Interviewer: The target is a VRR-NUC domain-containing protein from Bacilli: MAGPEKKVENQIKRYLDKLGAYYLKVHGSAFQPAGTPDILACVNGRFVAIEVKRANGGVVSELQKAKLKHIKNSGGVAIVARSVEDVSKMLKYENVV

The starting antibody Fv is: VH: EVQLLESGGGLVQPGGSLRLSCAASGFSLRKNNMSWVRQAPGKGLEWVSAIVGNDDDTYYADSVKGRFTISRDNSKNTLYLQMNSLRAEDTAVYYCAKRYRQYLYWGQGTLVTVSS VL: DIQMTQSPSSLSASVGDRVTITCRASQSEFITINWYQQKPGKAPKLLIYADNKRASGVPSRFSGSGSGTDFTLTISSLQPEDFATYYCQQSDYNFGYTFGQGTKVEIK

The predicted pose of the binder on its target:
Amino acid sequence: MAGPEKKVENQIKRYLDKLGAYYLKVHGSAFQPAGTPDILACVNGRFVAIEVKRANGGVVSELQKAKLKHIKNSGGVAIVARSVEDVSKMLKYENVV
Amino acid sequence: EVQLLESGGGLVQPGGSLRLSCAASGFSLRKNNMSWVRQAPGKGLEWVSAIVGNDDDTYYADSVKGRFTISRDNSKNTLYLQMNSLRAEDTAVYYCAKRYRQYLYWGQGTLVTVSS
Amino acid sequence: DIQMTQSPSSLSASVGDRVTITCRASQSEFITINWYQQKPGKAPKLLIYADNKRASGVPSRFSGSGSGTDFTLTISSLQPEDFATYYCQQSDYNFGYTFGQGTKVEIK
């Protein structure tokens, strides 16, 4: 059975599919920076990074915060999402959708 | 060139109403997040309200919820702030602002004075 | 909600002085800090965005720095035209903006 965080992730992926977004799930490896967000997407030409957390809790590490801030400061959209609604609201707020 | 021109400020009694307008040029209001930010005389800046997205979702600071309504008329490229049940603490210069990513592009402001 | 605490509330300095204004966020989230200059009777003017990037036309004597919860605007050599009030601002990713209380810079 998928865990609570994986359930949120799958819902987000379905939403991104509805938007026609290109995205990839980031799996940790020795060949990429630690703290890379879980999902990297191109949504209507905008770089979007999503750190997925379970609905109740889940801690964003200091390294994850640093990566999200770097993306935000570079003009991307950085999201910590505990639901699909967190993603949709932020994309609207950032004029992506 | 982006330009924002606020109007509709003036003197009003407590409990009264006032409607502010912001005429935008150089971009389409429909596709942009717009905000109102106010500044009481001698005080700092306070965000008041925003309207976002194609479906015009609205957000308000707690200090104005239930009393103020942000709206826009895309055919006139004009943003509005309807202010009801005005209080003395609502006295401020009201700025229309266009959001660009994380920061604001400002109009020149219009003064609202709420006084007996 | 993230609150921004700005200090000092005011300062006096001489032309040529190095001036430092600080802004502290109540949480260390991944916020972006912008700095605005406001002269009497005028709308705020953007100086610094994305923590440390100068807006177009802003003199190089203005710089921004900081990380975590602590952010700084520095004026390396104060000029007479720098008399103004300065505001830090964070974009609230929860759909609002929070401003510091302002720092009034007086040139003596």

Designer: Every complex here is a model, and every binding outcome is predicted from it rather than measured.

Interviewer: Numbering runs sequentially along each chain, with H: for heavy, L: for light and no prefix for the target. What do H:N33R, H:Q102R and L:F95Y do?

Designer: Originally, H:N33 hydrogen-bonds to the Y93 backbone, H:Q102 rests against K72, and L:F95 against K89 and Y93. Computed binding goes down sharply, so the starting design remains our template. No reliable pose emerges. Arginines may suit this lysine-rich surface poorly, but the swaps aren't separated.

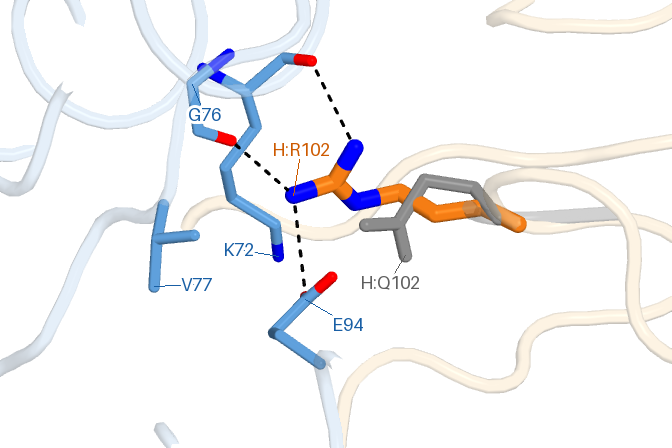
H:Q102R near K72 and E94, with the old side chain gray, the new one orange and target residues blue. Throughout, dashed lines are the polar contacts of just the one model drawn; the description keeps to bonds found in a majority of the models.

Interviewer: What about L:T32S with L:R54L?

Designer: L:T32 touches K72 and hydrogen-bonds to N73, while L:R54 has no lasting contact. The pair outperforms the template in silico and replaces it. Serine's hydroxyl keeps the N73 bond, and leucine stays off the target. The contacts don't explain the gain.

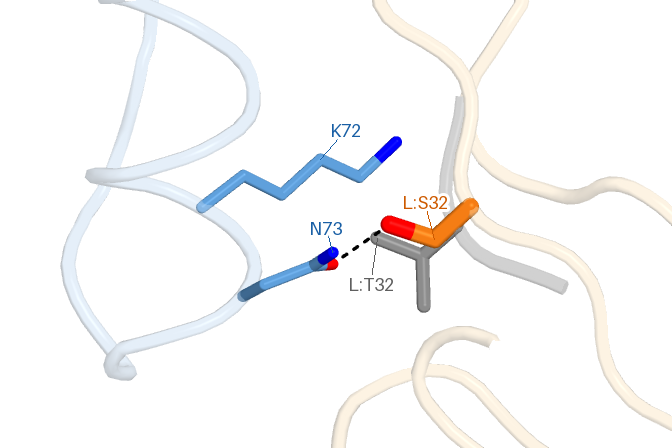
L:T32S beside K72 and N73.

Interviewer: And H:K31F with L:D92I?

Designer: The H:K31 backbone hydrogen-bonds to N95, and L:D92 grazes Y93. This pair comes out behind in the prediction and is dropped. Isoleucine settles against Y93, but phenylalanine only brushes N95, and L:D51 loses its N73 bond. The lost hydrogen bonds may outweigh the added packing.

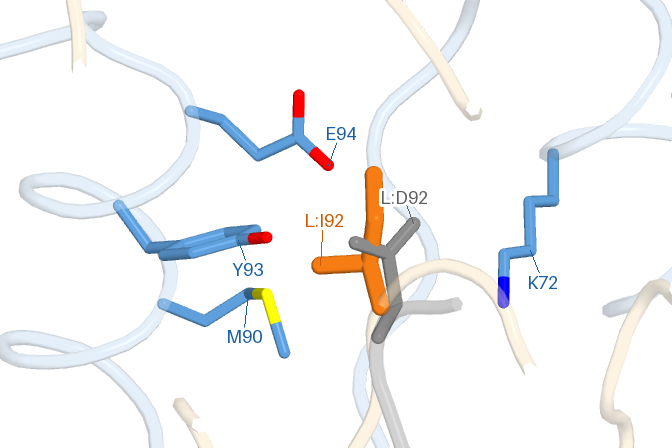
L:D92I among K72, M90, Y93 and E94.

Interviewer: How does H:N33D fare alone?

Designer: In the current template, H:N33 only skims Y93. The calculation strongly disfavors the swap, so asparagine stays. The model finds no dependable pose. Aspartate is similar in size, so its charge or its inability to donate a hydrogen bond is the likely problem.

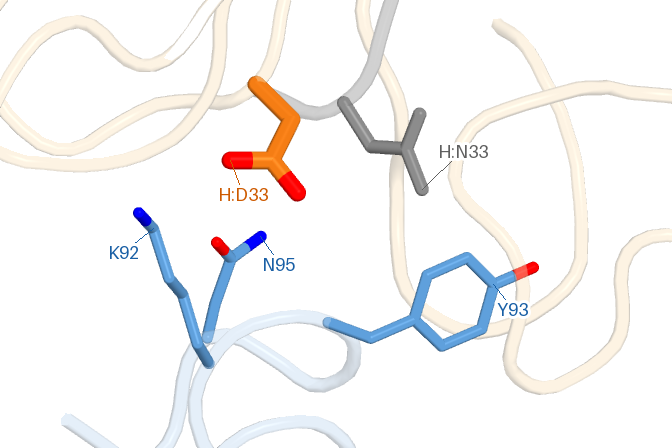
H:N33D near K92, Y93 and N95.

Interviewer: What happens with L:K53L and L:D92Q?

Designer: L:K53 hydrogen-bonds to the N73 backbone, and L:D92 lightly touches Y93. Predicted binding goes down, and neither is kept. Leucine loses target contact, and glutamine just reaches K72. Losing lysine's hydrogen bond could contribute, though either swap may be responsible.

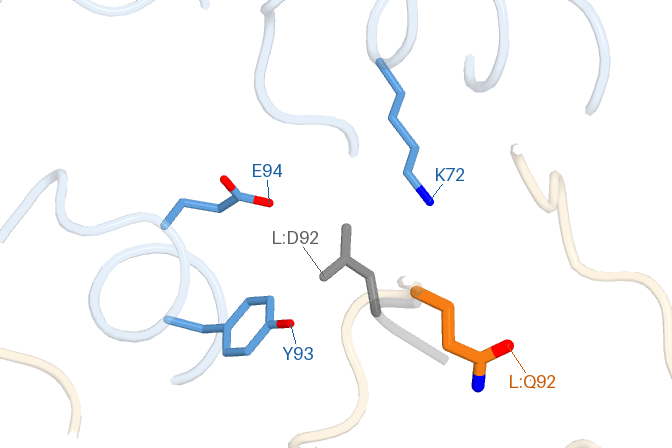
L:D92Q near K72, Y93 and E94.

Interviewer: Next, H:R99W with L:E29M?

Designer: H:R99 lies against Y93, bonds to its backbone and forms a salt bridge with E94. L:E29 has no regular partner. The variant underperforms in silico and is set aside. Tryptophan still covers Y93, methionine meets V80, H:N33 bonds to the K92 backbone, and L:S32 touches K72. These apparently cannot make up for arginine's polar contacts.

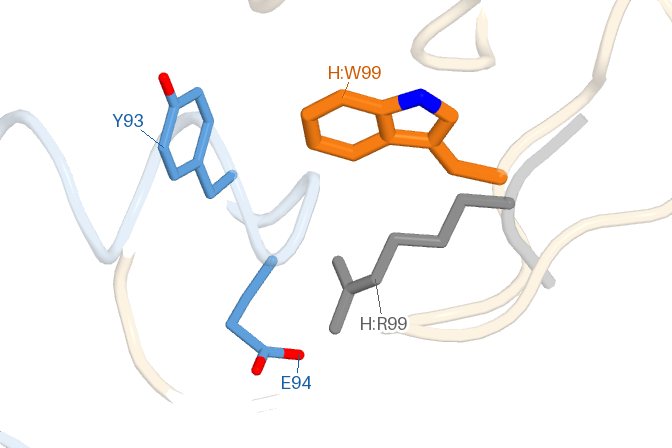
H:R99W beside Y93 and E94.

Interviewer: How about L:F95Y and L:Y97F?

Designer: L:F95 sits against K89 and Y93, and L:Y97 brushes Y93. Computed binding is essentially unchanged, and the template stands. The new tyrosine keeps both neighbors, while the phenylalanine makes no lasting contact. Neither hydroxyl seems important, which points toward the arginines as the trouble in round one.

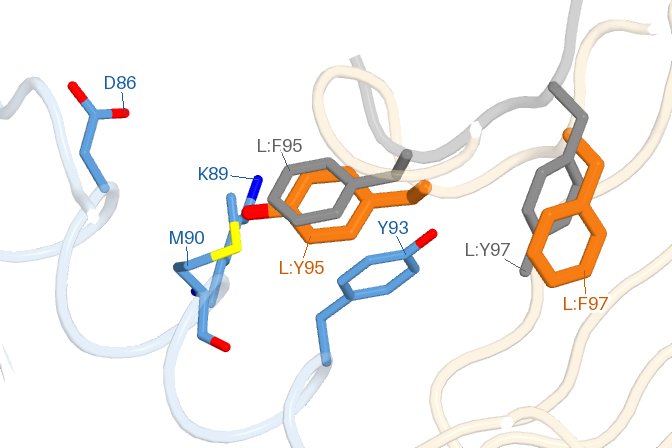
L:F95Y and L:Y97F near K89, M90 and Y93.

Interviewer: What of H:N32L, H:N33Q and L:A50I?

Designer: H:N32 grazes N95, H:N33 grazes Y93, and L:A50 nestles against N73. The trio scores far below the template in the prediction and is discarded. Without a trustworthy pose, crowding is only a guess, but this is another large drop involving H:N33.

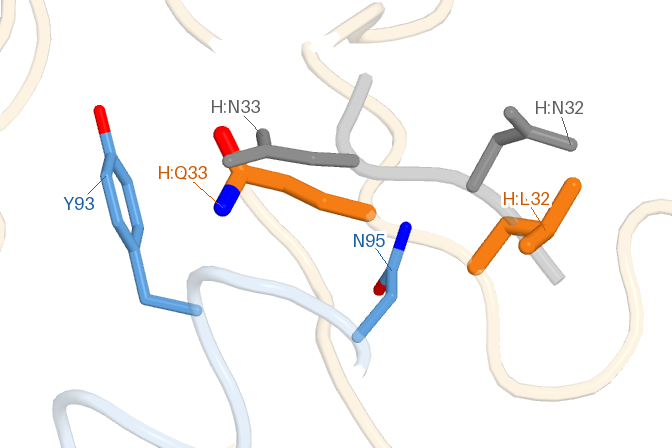
H:N33Q and H:N32L near Y93 and N95.

Interviewer: And L:S28N by itself?

Designer: L:S28 bonds to K65 through its backbone. Computed binding goes up, making this the new template. Asparagine keeps that bond and adds one to E62, probably because its amide reaches farther than serine's hydroxyl. H:R99 also gains a hydrogen bond to Y93.

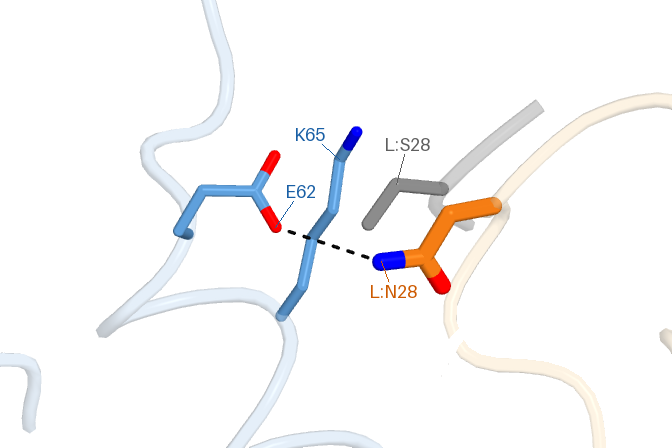
L:S28N beside E62 and K65.

Interviewer: What does H:R99Q do?

Designer: H:R99 now hydrogen-bonds to Y93, leans on it and pairs with E94. The calculation disfavors glutamine, so arginine remains. Glutamine still touches Y93 and bonds to its backbone, but cannot form the salt bridge. H:N33 loses its Y93 packing, while H:K31 and H:N54 gain bonds to N95 and V97. As with tryptophan, the missing positive charge is the likeliest cost.

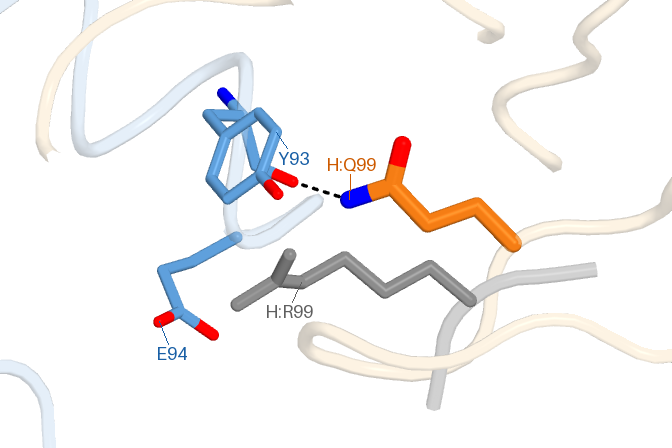
H:R99Q beside Y93 and E94.

Interviewer: How do H:V52F, L:S91Q and L:Y97F fare?

Designer: H:V52 contacts Y93, while L:S91 skims K72 and L:Y97 skims Y93. The combination comes out ahead in the prediction and becomes the template. H:F52 spans K92 and Y93, L:Q91 makes a backbone hydrogen bond with Y93, and L:F97 remains peripheral. L:D92 gains a salt bridge to K72, though it also nears the like-charged E94. H:R99 loses its Y93 hydrogen bond, and L:Y93 leaves M90. Broader packing and the new polar contacts plausibly outweigh those losses, but no single swap can take credit.

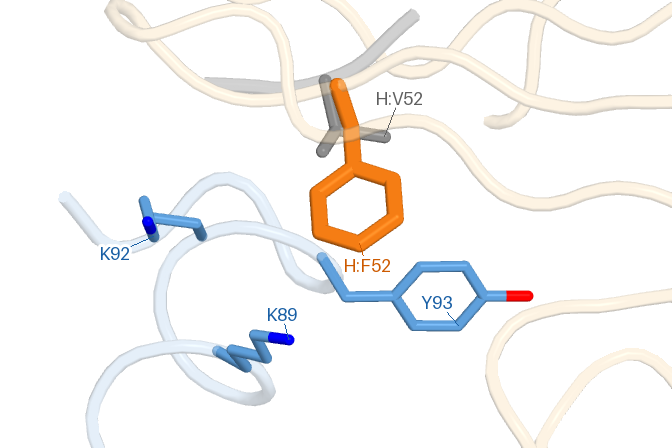
H:V52F near K89, K92 and Y93.

Interviewer: What about H:D57N?

Designer: H:D57 forms a salt bridge with K92. Predicted binding goes down steeply, so aspartate is retained. Asparagine has no stable contact, H:N33 slips off Y93, and L:F30 loses K72, although some contacts appear elsewhere. With shape nearly preserved, the negative charge appears to be what anchors this loop.

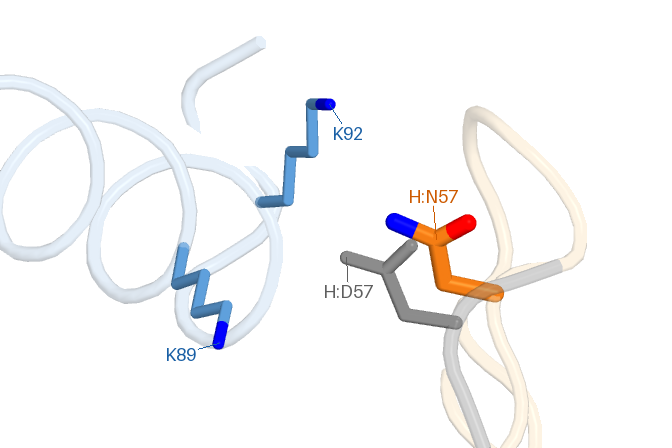
H:D57N near K89 and K92.

Interviewer: And H:F52Y, L:S32D and L:D51S together?

Designer: H:F52 covers K92 and Y93. L:S32 and L:D51 both hydrogen-bond to N73, and L:D51 also pairs with K69. The set badly underperforms in silico and is left behind. No credible pose remains. Removing the K69 partner and disturbing the N73 bonds could explain it, as could the extra hydroxyl on the ring.

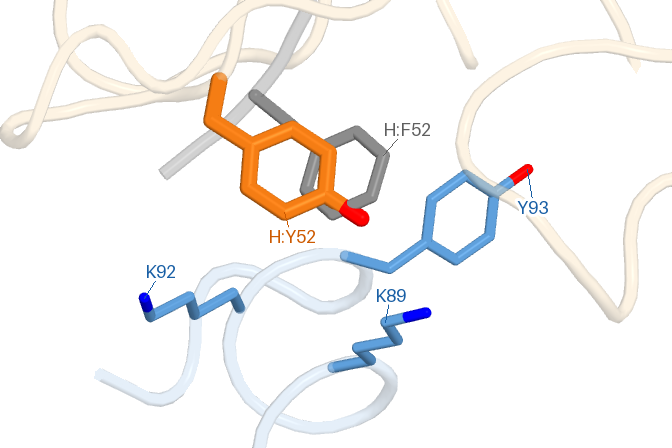
H:F52Y near K89, K92 and Y93.

Interviewer: What comes of H:D55S with L:D92E?

Designer: H:D55 makes a salt bridge with K92, and L:D92 makes one with K72, close to E94. In the prediction, the pair scores below the template, which stays. Serine merely touches K92, and glutamate loses contact despite keeping the charge. The heavy chain gains bonds to N95, but L:Q91 loses its Y93 bond, and packing at Y93 and R46 thins. The broken salt bridges are the probable cost.

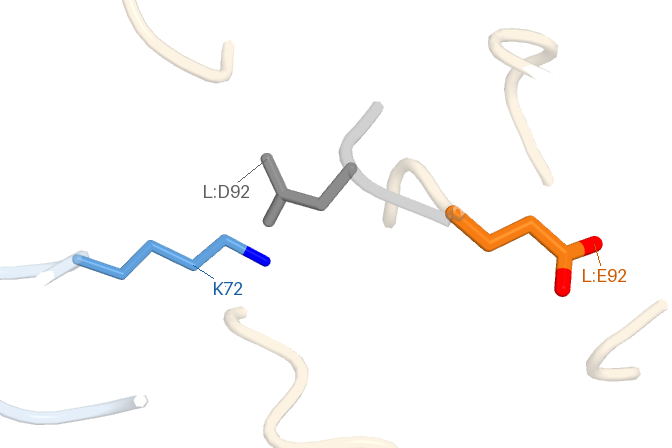
L:D92E near K72.

Interviewer: How does H:K31S do?

Designer: H:K31 now only brushes N95 and V97. The calculation rates the swap about even, so it isn't adopted. Serine also grazes N95, and H:N32 gains a bond there. This edge position seems not to need a long, charged side chain.

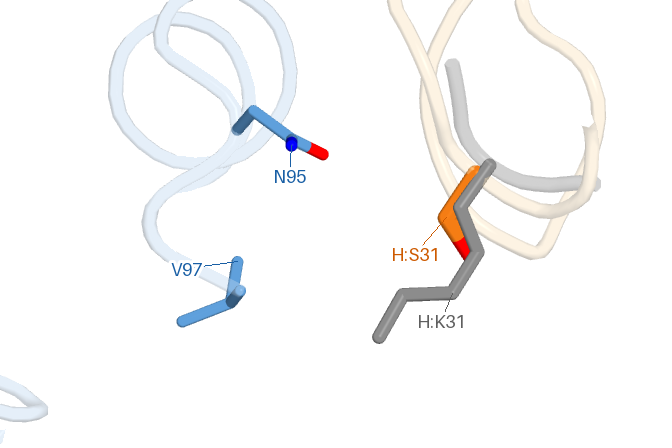
H:K31S near N95 and V97.

Interviewer: What about H:R99D, L:F30Q and L:F97M?

Designer: H:R99 holds Y93 and E94, and L:F97 skims Y93. L:F30 nestles among K65, L68, K69, K72, A78 and V80, with a backbone bond to K72. Computed binding goes down heavily, and the template is unchanged. The pose is too uncertain to read. Aspartate would be expected to repel E94, and glutamine to fill the hydrophobic pocket poorly, but their effects can't be separated.

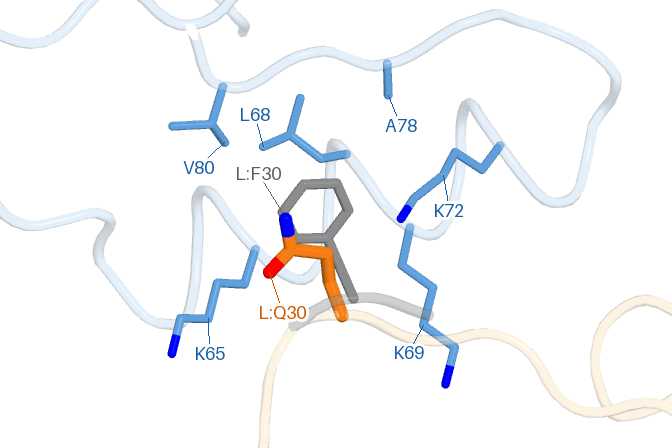
L:F30Q among K65, L68, K69, K72, A78 and V80.

Interviewer: Which design is best overall?

Designer: The round-eleven template, carrying H:V52F, L:S28N, L:T32S, L:R54L, L:S91Q and L:Y97F. It comes out far ahead of the start in the prediction, with a confidently modeled interface: VH: EVQLLESGGGLVQPGGSLRLSCAASGFSLRKNNMSWVRQAPGKGLEWVSAIFGNDDDTYYADSVKGRFTISRDNSKNTLYLQMNSLRAEDTAVYYCAKRYRQYLYWGQGTLVTVSS VL: DIQMTQSPSSLSASVGDRVTITCRASQNEFISINWYQQKPGKAPKLLIYADNKLASGVPSRFSGSGSGTDFTLTISSLQPEDFATYYCQQQDYNFGFTFGQGTKVEIK

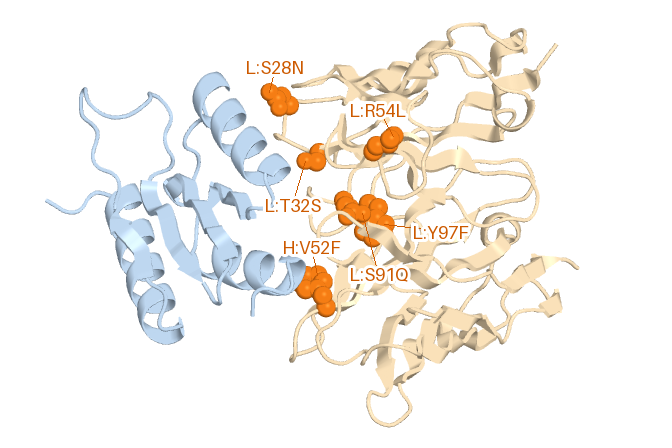
The whole final complex, with the target pale blue, the binder pale orange and side chains that differ from the start as orange spheres.

Interviewer: So what does this target want from a binder?

Designer: The predictions favor complementary charges around hydrophobic contacts. Single swaps give the clearest evidence: aspartate at H:57 for K92, arginine at H:99 for E94, and asparagine at L:28 for E62 and at H:33 beside Y93.

Combined swaps and modeled contacts also support aspartates at H:55, L:51 and L:92, facing K92, K69 and K72. Aromatic rings suit L:30 in the L68, A78 and V80 pocket, and H:52 and L:95 around Y93. Hydrogen-bonding side chains at L:32 and L:53 suit N73.

The calculations argue against removing those salt bridges, replacing H:N33 with something charged or larger, or trading polar contacts for hydrophobic bulk.